Scientist: The target is a bacterial PIN domain-containing protein, possibly just one domain of it, and the binder is a nanobody.

Target sequence: MSCFLDTHITIWLYEKRLDLLSEKAKQYIEKNDLFISPVVKLEIEYLFEIKKIKDNSETICNFLEKTIDLKIEKSSFPEIIKISLNEKWTRDPFDRIIVAHSKLKDYTLISKDKKINKNYFRTLY

Starting nanobody: EVQLVESGGGLVQTGDSLRLSCAASGSISSNSAMAWFRQAPGKQRELVARVLGGNYEDYADFAKVRFTISRDTAKQTVYLQMSSLRPEDTAVYYCAVAGNRGTYWGQGTQVTVSS

In silico complex, binder last:
Amino acid sequence: MSCFLDTHITIWLYEKRLDLLSEKAKQYIEKNDLFISPVVKLEIEYLFEIKKIKDNSETICNFLEKTIDLKIEKSSFPEIIKISLNEKWTRDPFDRIIVAHSKLKDYTLISKDKKINKNYFRTLY
Amino acid sequence: EVQLVESGGGLVQTGDSLRLSCAASGSISSNSAMAWFRQAPGKQRELVARVLGGNYEDYADFAKVRFTISRDTAKQTVYLQMSSLRPEDTAVYYCAVAGNRGTYWGQGTQVTVSS
Repeated sequence: MSCFLDTHITIWLYEKRLDLLSEKAKQYIEKNDLFISPVVKLEIEYLFEIKKIKDNSETICNFLEKTIDLKIEKSSFPEIIKISLNEKWTRDPFDRIIVAHSKLKDYTLISKDKKINKNYFRTLY
Repeated sequence: EVQLVESGGGLVQTGDSLRLSCAASGSISSNSAMAWFRQAPGKQRELVARVLGGNYEDYADFAKVRFTISRDTAKQTVYLQMSSLRPEDTAVYYCAVAGNRGTYWGQGTQVTVSS
């Protein structure tokens, strides 16, 4: 099976902050193929640029590819955006696109974000 | 398009068991999440249990001990086995399937638990 990781989950896996993940989330991650939307890579780079994290998106994504086989999912961006227009429960464009991409692929999304959990019932944390 | 048909609701006594079924018509992927929600009078709809991709089962706290969700992927059917029913379990129970354009909902089946 396959699942998506949101940006924070991706960073926490890189930083080995497994203490921030629930046992359910850790078990699900261990049993599934792991993907991120390309917009997660963009958000990681943004966080690096504003000094919120120490390593850039290439470093983080390459490390996770080699260690846990993390892949960037390659669905059509126009199709993802079309779905994201319906995600009106948030004004955060990263979250709208991440959830829309998960919906397009019919994948579970790993995320601790409270708004995402309330508005997407395929969210696990 | 997906259509959902729930069955198995009814009037039961405290302590009884009941099994709900929900069959999906139309095409759903084996990765699709299927879930049971319930709505008691005057309350918001709440998750009871869900099955995610890989047959991962997740339960609300109130359901963990007394309820069991299961799926027959070949029949596109999700079940909810409810045991040790209590009056507070009285609600309309809804089946749900996650789709890419939103959630598909069944019509609901009434479960009433008398004292």

With each chain numbered sequentially, without an antibody scheme, how does the nanobody sit?

Colleague: Every structure and outcome here is computed, and none is measured. The nanobody's Ala33, Ala35, Phe37, Ala96, Ala98 and Thr103 gather around Phe121, in a loop near the target's C terminus. In CDR2, Arg50 hydrogen-bonds to that loop's backbone, Leu52 and Tyr56 lie against the target's Tyr28 and Leu124, and Asp58 pairs with its Lys24. In CDR1, Ser29 and Ser32 hydrogen-bond to the target's Asp106.

Scientist: What does p.Asp58His do to the nanobody?

Colleague: It scores below the starting design, which remains the running best. Asp58 rests against the target's helical Lys24 and forms a salt bridge with it. The mutant cannot be placed reliably, so its contacts are unknown, but a mostly neutral histidine would presumably give up that attraction.

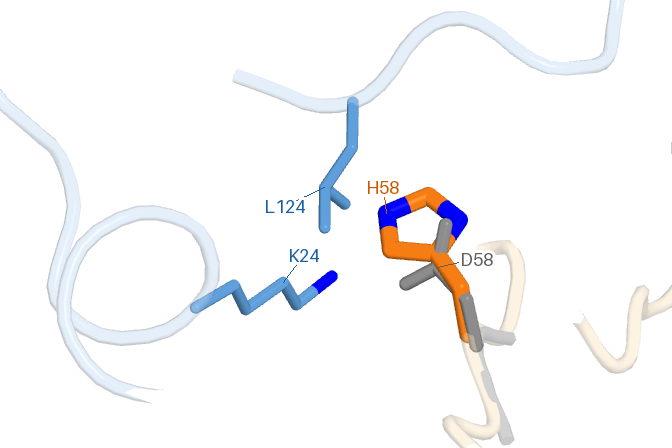
The p.Asp58His mutant is overlaid on the earlier pose near the target's Lys24 and Leu124, with the old side chain gray, the new one orange and target residues blue. Throughout, dashed lines are the polar contacts of just the one model drawn; the text follows the consensus of the predictions, so the two can differ.

Scientist: And p.Arg101Ala, in CDR3?

Colleague: Predicted affinity is essentially unchanged, so the running best stays. Neither arginine nor alanine keeps a lasting contact with the target, which suggests that the long, charged side chain contributes little in this design.

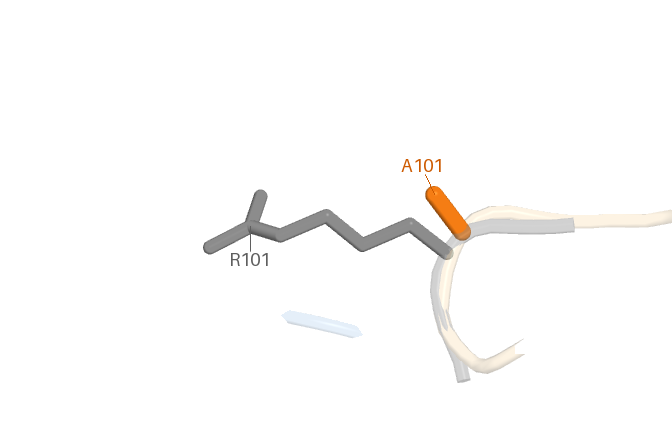
The p.Arg101Ala site is shown, with no target residue near enough to draw.

Scientist: How about p.Arg50Leu, in CDR2?

Colleague: The calculation disfavors it, and it is set aside. Arg50 hydrogen-bonds to the backbone of the target's Phe121 and Thr123. Leucine's hydrocarbon side chain cannot do that, a plausible cause, though the mutant's placement is too uncertain to inspect.

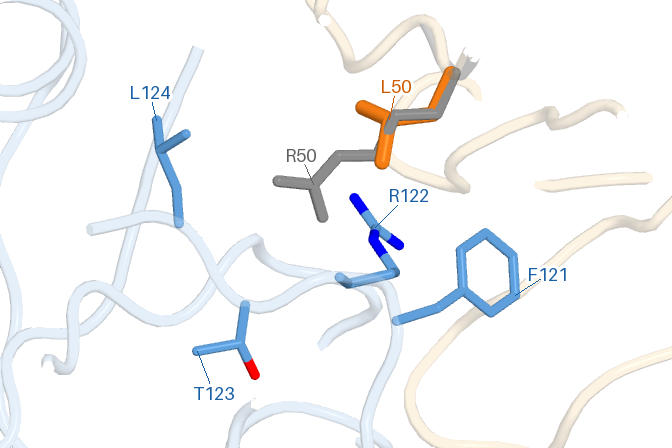
The p.Arg50Leu mutant is overlaid on the earlier pose beside the target's Phe121, Arg122, Thr123 and Leu124.

Scientist: What happens with p.Ser32Ala/p.Ala98Ser, spanning CDR1 and CDR3?

Colleague: There is a large predicted gain, making this the running best. Ser32 gives up its hydrogen bonds to the target's Asp106, and Ala32 only grazes Asp106 and Arg122. Ser98 keeps alanine's contact with the target's Phe121 and Arg122 while adding hydrogen bonds to Asp106 and Arg122. Elsewhere, the nanobody's Ser29 and Gly53 lose hydrogen bonds to Asp106 and Tyr28, respectively. A hydroxyl may serve Asp106 better from position 98 than from CDR1, but the two mutations cannot be credited separately.

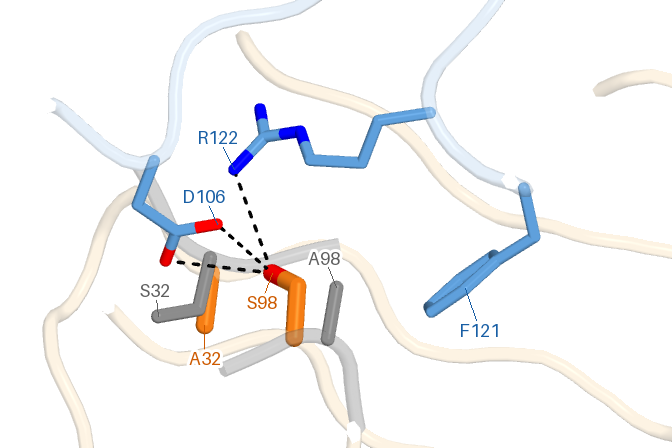
The p.Ser32Ala/p.Ala98Ser mutations appear with the target's Asp106, Phe121 and Arg122.

Scientist: On that background, what about p.Tyr56Phe/p.Arg101Ala?

Colleague: This mutant is predicted to bind better and becomes the running best. Phe56 lies against the target's Lys24, Tyr28 and Leu124, just as tyrosine does, and the nanobody's Gly53 regains its backbone hydrogen bond to Tyr28. Position 101 still has no lasting contact. Since p.Arg101Ala alone is neutral in the starting design, p.Tyr56Phe is the likelier contributor, though the background differs. Perhaps this largely nonpolar patch prefers a ring without a hydroxyl.

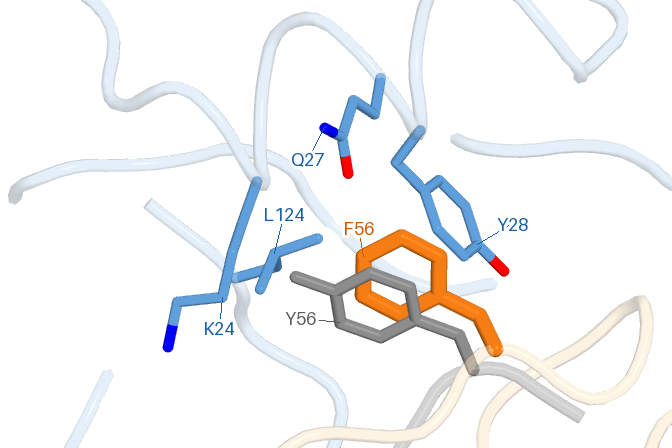
The p.Tyr56Phe mutation is shown among the target's Lys24, Gln27, Tyr28 and Leu124.

Scientist: How does p.Ser98Arg fare?

Colleague: It scores far below the running best, which keeps serine. Arginine replaces the hydrogen bond to the target's Asp106 with a salt bridge and still touches Phe121 and Arg122, while the nanobody's Asn100 loses a contact it has in the running best with the target's Leu104. I infer that arginine is too bulky here, and its charge may sit poorly beside Arg122. A new salt bridge does not guarantee an improvement.

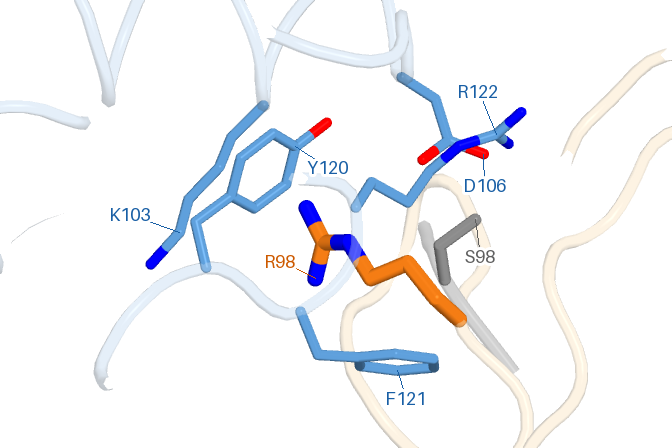
The p.Ser98Arg mutation appears with the target's Lys103, Asp106, Tyr120, Phe121 and Arg122.

Scientist: Back in CDR2, what does p.Arg50His give?

Colleague: Predicted affinity is lower, so arginine stays. Histidine keeps the hydrogen bond to the backbone of the target's Phe121 but misses Thr123. The nanobody's Asp58 gains contact with Leu124, while its Gly53, Ser98 and Asn100 lose contacts with the target's Tyr28, Arg122 and Leu104, respectively. Histidine seems too short to do arginine's whole job.

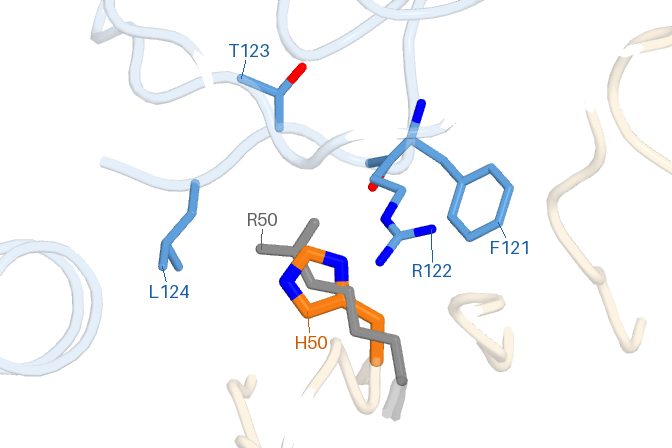
The p.Arg50His mutation is shown beside the target's Phe121, Arg122, Thr123 and Leu124.

Scientist: What about replacing two glycines, with p.Gly53Thr/p.Gly99Ser?

Colleague: The calculation strongly disfavors the pair, and neither is kept. In CDR2, Gly53's backbone hydrogen bond to the target's Tyr28 gives way to Thr53 touching Met1 and hydrogen-bonding to Arg122. In CDR3, Gly99 skims the target's Lys103 and Asp106, whereas Ser99 skims Asp106 and Arg122. The nanobody's Ser98 loses its hydrogen bond to Asp106, although its backbone bonds to Arg122, and its Ser29 and Asn100 pick up contacts with Asp106. Either glycine may allow a loop shape that a side chain disturbs.

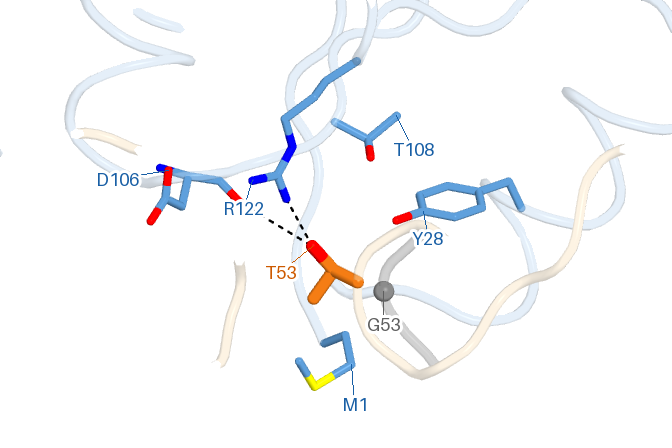
The p.Gly53Thr mutation appears with the target's Met1, Tyr28, Asp106, Thr108 and Arg122.

Scientist: And p.Tyr59Phe/p.Ala96Ile?

Colleague: That is a predicted loss, leaving the running best in place. Position 59 in CDR2 just brushes the target's Lys24 with either ring. Ala96 in CDR3 lightly touches the target's Phe121, but the larger isoleucine makes no lasting contact, and the nanobody's Asn100 leaves Leu104. Isoleucine may fit poorly, but these small changes do not settle the cause.

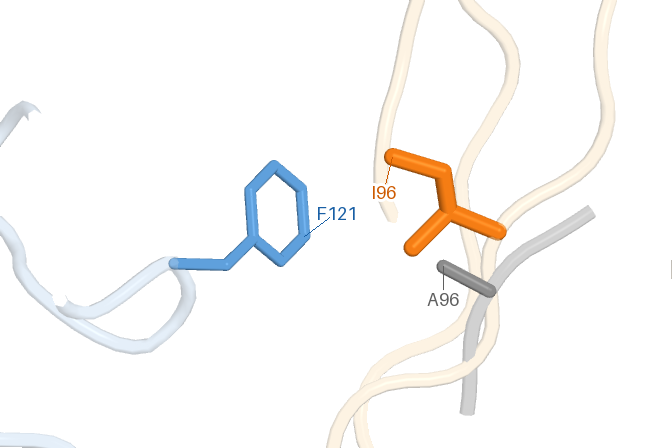
The p.Ala96Ile mutation is shown near the target's Phe121.

Scientist: What comes of p.Asn31Asp/p.Phe56Asn?

Colleague: This mutant is predicted to bind much worse and is dropped. In CDR1, Asp31 keeps asparagine's contact with the target's Met1 and its backbone hydrogen bond to Arg122. It gains a salt bridge with Arg122 but loses a hydrogen bond to Asp106's backbone. Asn56 touches only Tyr28, giving up the target's Lys24 and Leu124. The nanobody's Ser98 and Asn100 also slip off Arg122 and Leu104. Losing the ring's broad nonpolar surface could be costly, as could putting an acid near Asp106.

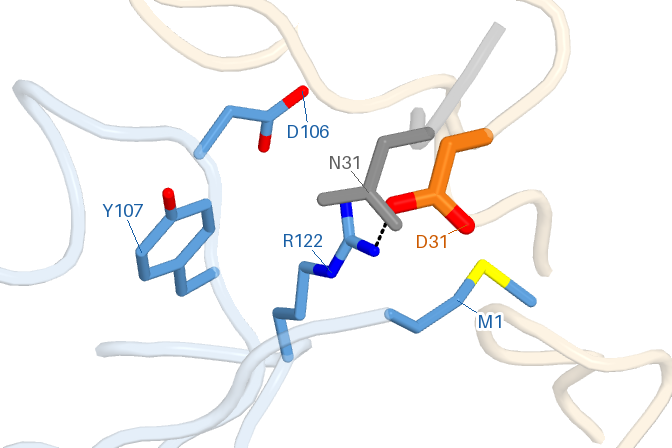
The p.Asn31Asp mutation appears with the target's Met1, Asp106, Tyr107 and Arg122.

Scientist: How does p.Glu57Ile/p.Gly99Ser compare?

Colleague: It scores below the running best and is not retained. Position 57 in CDR2 has no lasting target contact either way. Ser99 again skims the target's Asp106 and Arg122, and the nanobody's Ser98 again trades its hydrogen bond to Asp106 for a backbone one to Arg122. The nanobody's Ser29 and Asn100 bond to Asp106, and Asn100 leaves Leu104. The recurring shift suggests that serine at 99 rearranges CDR3, although that mutation never appears alone.

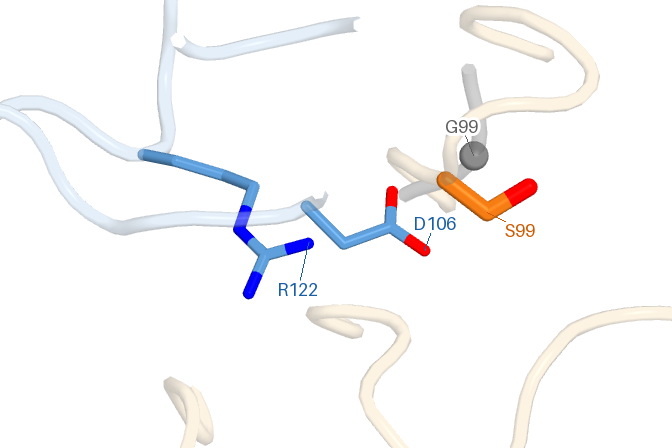
The p.Gly99Ser mutation is shown with the target's Asp106 and Arg122.

Scientist: What about p.Ala35Pro/p.Val97Ala?

Colleague: Predicted affinity is far lower, so both are left behind. Pro35 in CDR1 still rests on the target's Phe121, and position 97 in CDR3 still only grazes it. The nanobody's Trp105 gains contact with Phe121 and Ser29 bonds to Asp106, but its Ala33 loses Phe121, Phe56 loses Leu124, and Ser98 loses its hydrogen bond to Asp106. Proline's restricted backbone or the loss of valine's bulk may distort the surface that cradles Phe121.

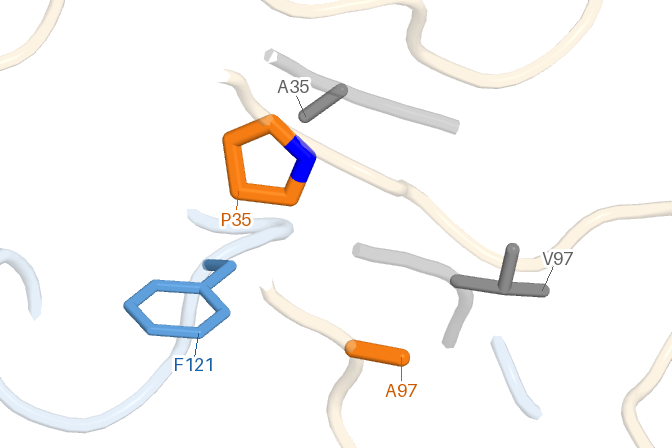
The p.Ala35Pro/p.Val97Ala mutations appear beside the target's Phe121.

Scientist: And p.Ser98Asn?

Colleague: It brings a large predicted loss, and serine stays. Asparagine touches the target's Phe121 and Arg122 but lacks the hydrogen bond to Asp106, and the nanobody's Asn100 parts from Leu104. Taken with arginine, this suggests that polarity is not enough and that the site needs something small.

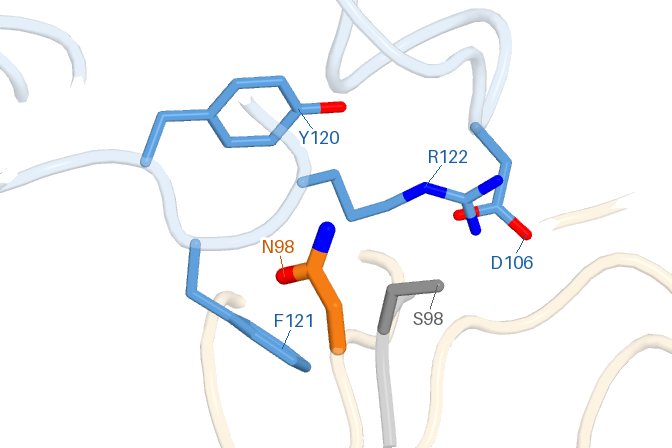
The p.Ser98Asn mutation is shown with the target's Asp106, Tyr120, Phe121 and Arg122.

Scientist: In CDR1, what does p.Ser29Gly/p.Asn31Leu do?

Colleague: It scores far below the running best, which stands. Gly29 loses serine's faint touch on the target's Asp106. Leu31 retains the contact with the target's Met1 and the backbone hydrogen bond to Arg122, but not the bond to Asp106's backbone. Aspartate at 31 also lacks that bond, so asparagine's amide may matter, though both substitutions come with a second mutation.

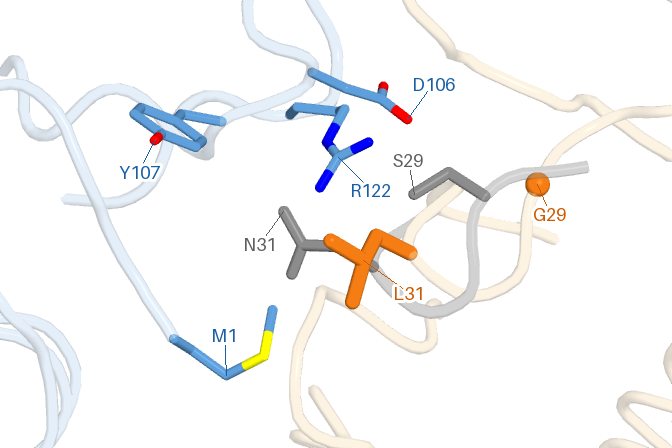
The p.Ser29Gly/p.Asn31Leu mutations appear with the target's Met1, Asp106, Tyr107 and Arg122.

Scientist: How about p.Arg50Gly?

Colleague: The mutant is predicted to bind worse, so Arg50 remains. Glycine makes no lasting contact, forfeiting the hydrogen bonds to the target's Phe121 and Thr123. The nanobody's Asp58 gains Leu124 and its Asn100 loses Leu104. Leucine, histidine and glycine together suggest that this position needs both length and hydrogen-bond donors.

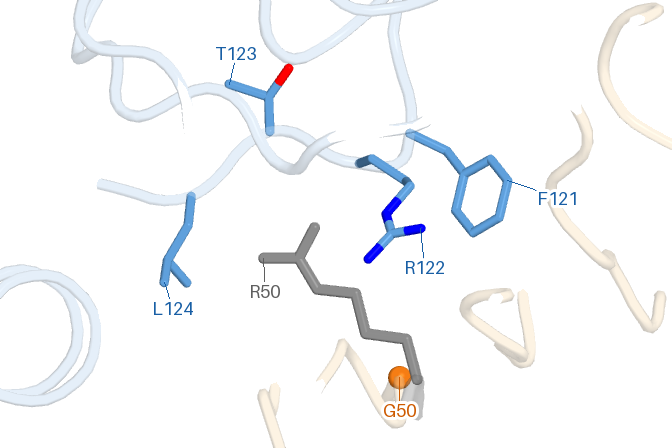
The p.Arg50Gly mutation is shown beside the target's Phe121, Arg122, Thr123 and Leu124.

Scientist: What happens with p.Gly102Gln, in CDR3?

Colleague: The calculation favors it, and it becomes the running best. Neither glycine nor glutamine keeps a contact with the target. However, the neighboring Ala101 now rests against the target's helical Ile83 and Lys103, while the nanobody's Asn100 leaves Leu104. The effect looks indirect, with glutamine perhaps steering the loop into a better position. That Leu104 contact also disappears in many poorer mutants, so it is a weak guide to outcome.

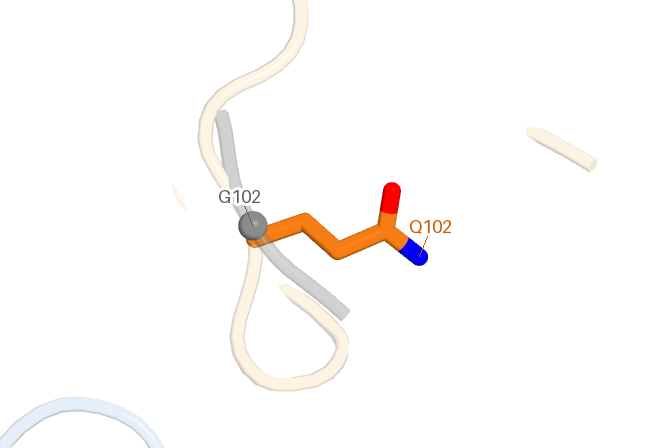
The p.Gly102Gln site is shown, with no target residue within drawing range.

Scientist: Which design comes out best overall?

Colleague: The one carrying p.Ser32Ala/p.Tyr56Phe/p.Ala98Ser/p.Arg101Ala/p.Gly102Gln. It scores far above the start, and its interface is predicted with confidence.

Final nanobody: EVQLVESGGGLVQTGDSLRLSCAASGSISSNAAMAWFRQAPGKQRELVARVLGGNFEDYADFAKVRFTISRDTAKQTVYLQMSSLRPEDTAVYYCAVSGNAQTYWGQGTQVTVSS

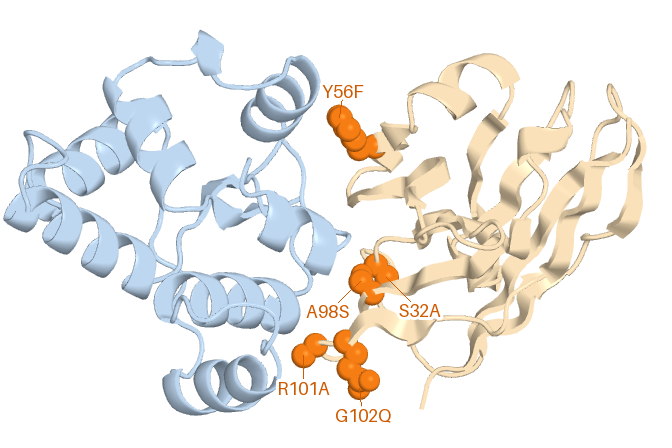
The whole final complex shows the target in pale blue and the nanobody in pale orange, with side chains that differ from the start as orange spheres.

Scientist: So what does this target want from a binder?

Colleague: The predictions favor enclosing the target's Phe121 with the nanobody's small Ala33, Ala35, Ala96 and Thr103, alongside Phe37. They favor a long hydrogen-bond donor, Arg50, against that loop's backbone, and a small hydroxyl, Ser98, reaching the target's Asp106, in combination with Ala32. The target's Lys24, Tyr28 and Leu124 patch suits nonpolar Leu52 and Phe56, with acidic Asp58 opposite the lysine. Gln102 appears to help Ala101 reach the target's Ile83 and Lys103.

The calculations disfavor arginine or asparagine at nanobody position 98, shorter replacements for Arg50, and histidine at 58. With less certainty, because the evidence comes from paired mutations, they favor keeping Asn31, Gly53, Gly99 and the ring at 56, and avoiding proline at 35 or isoleucine at 96.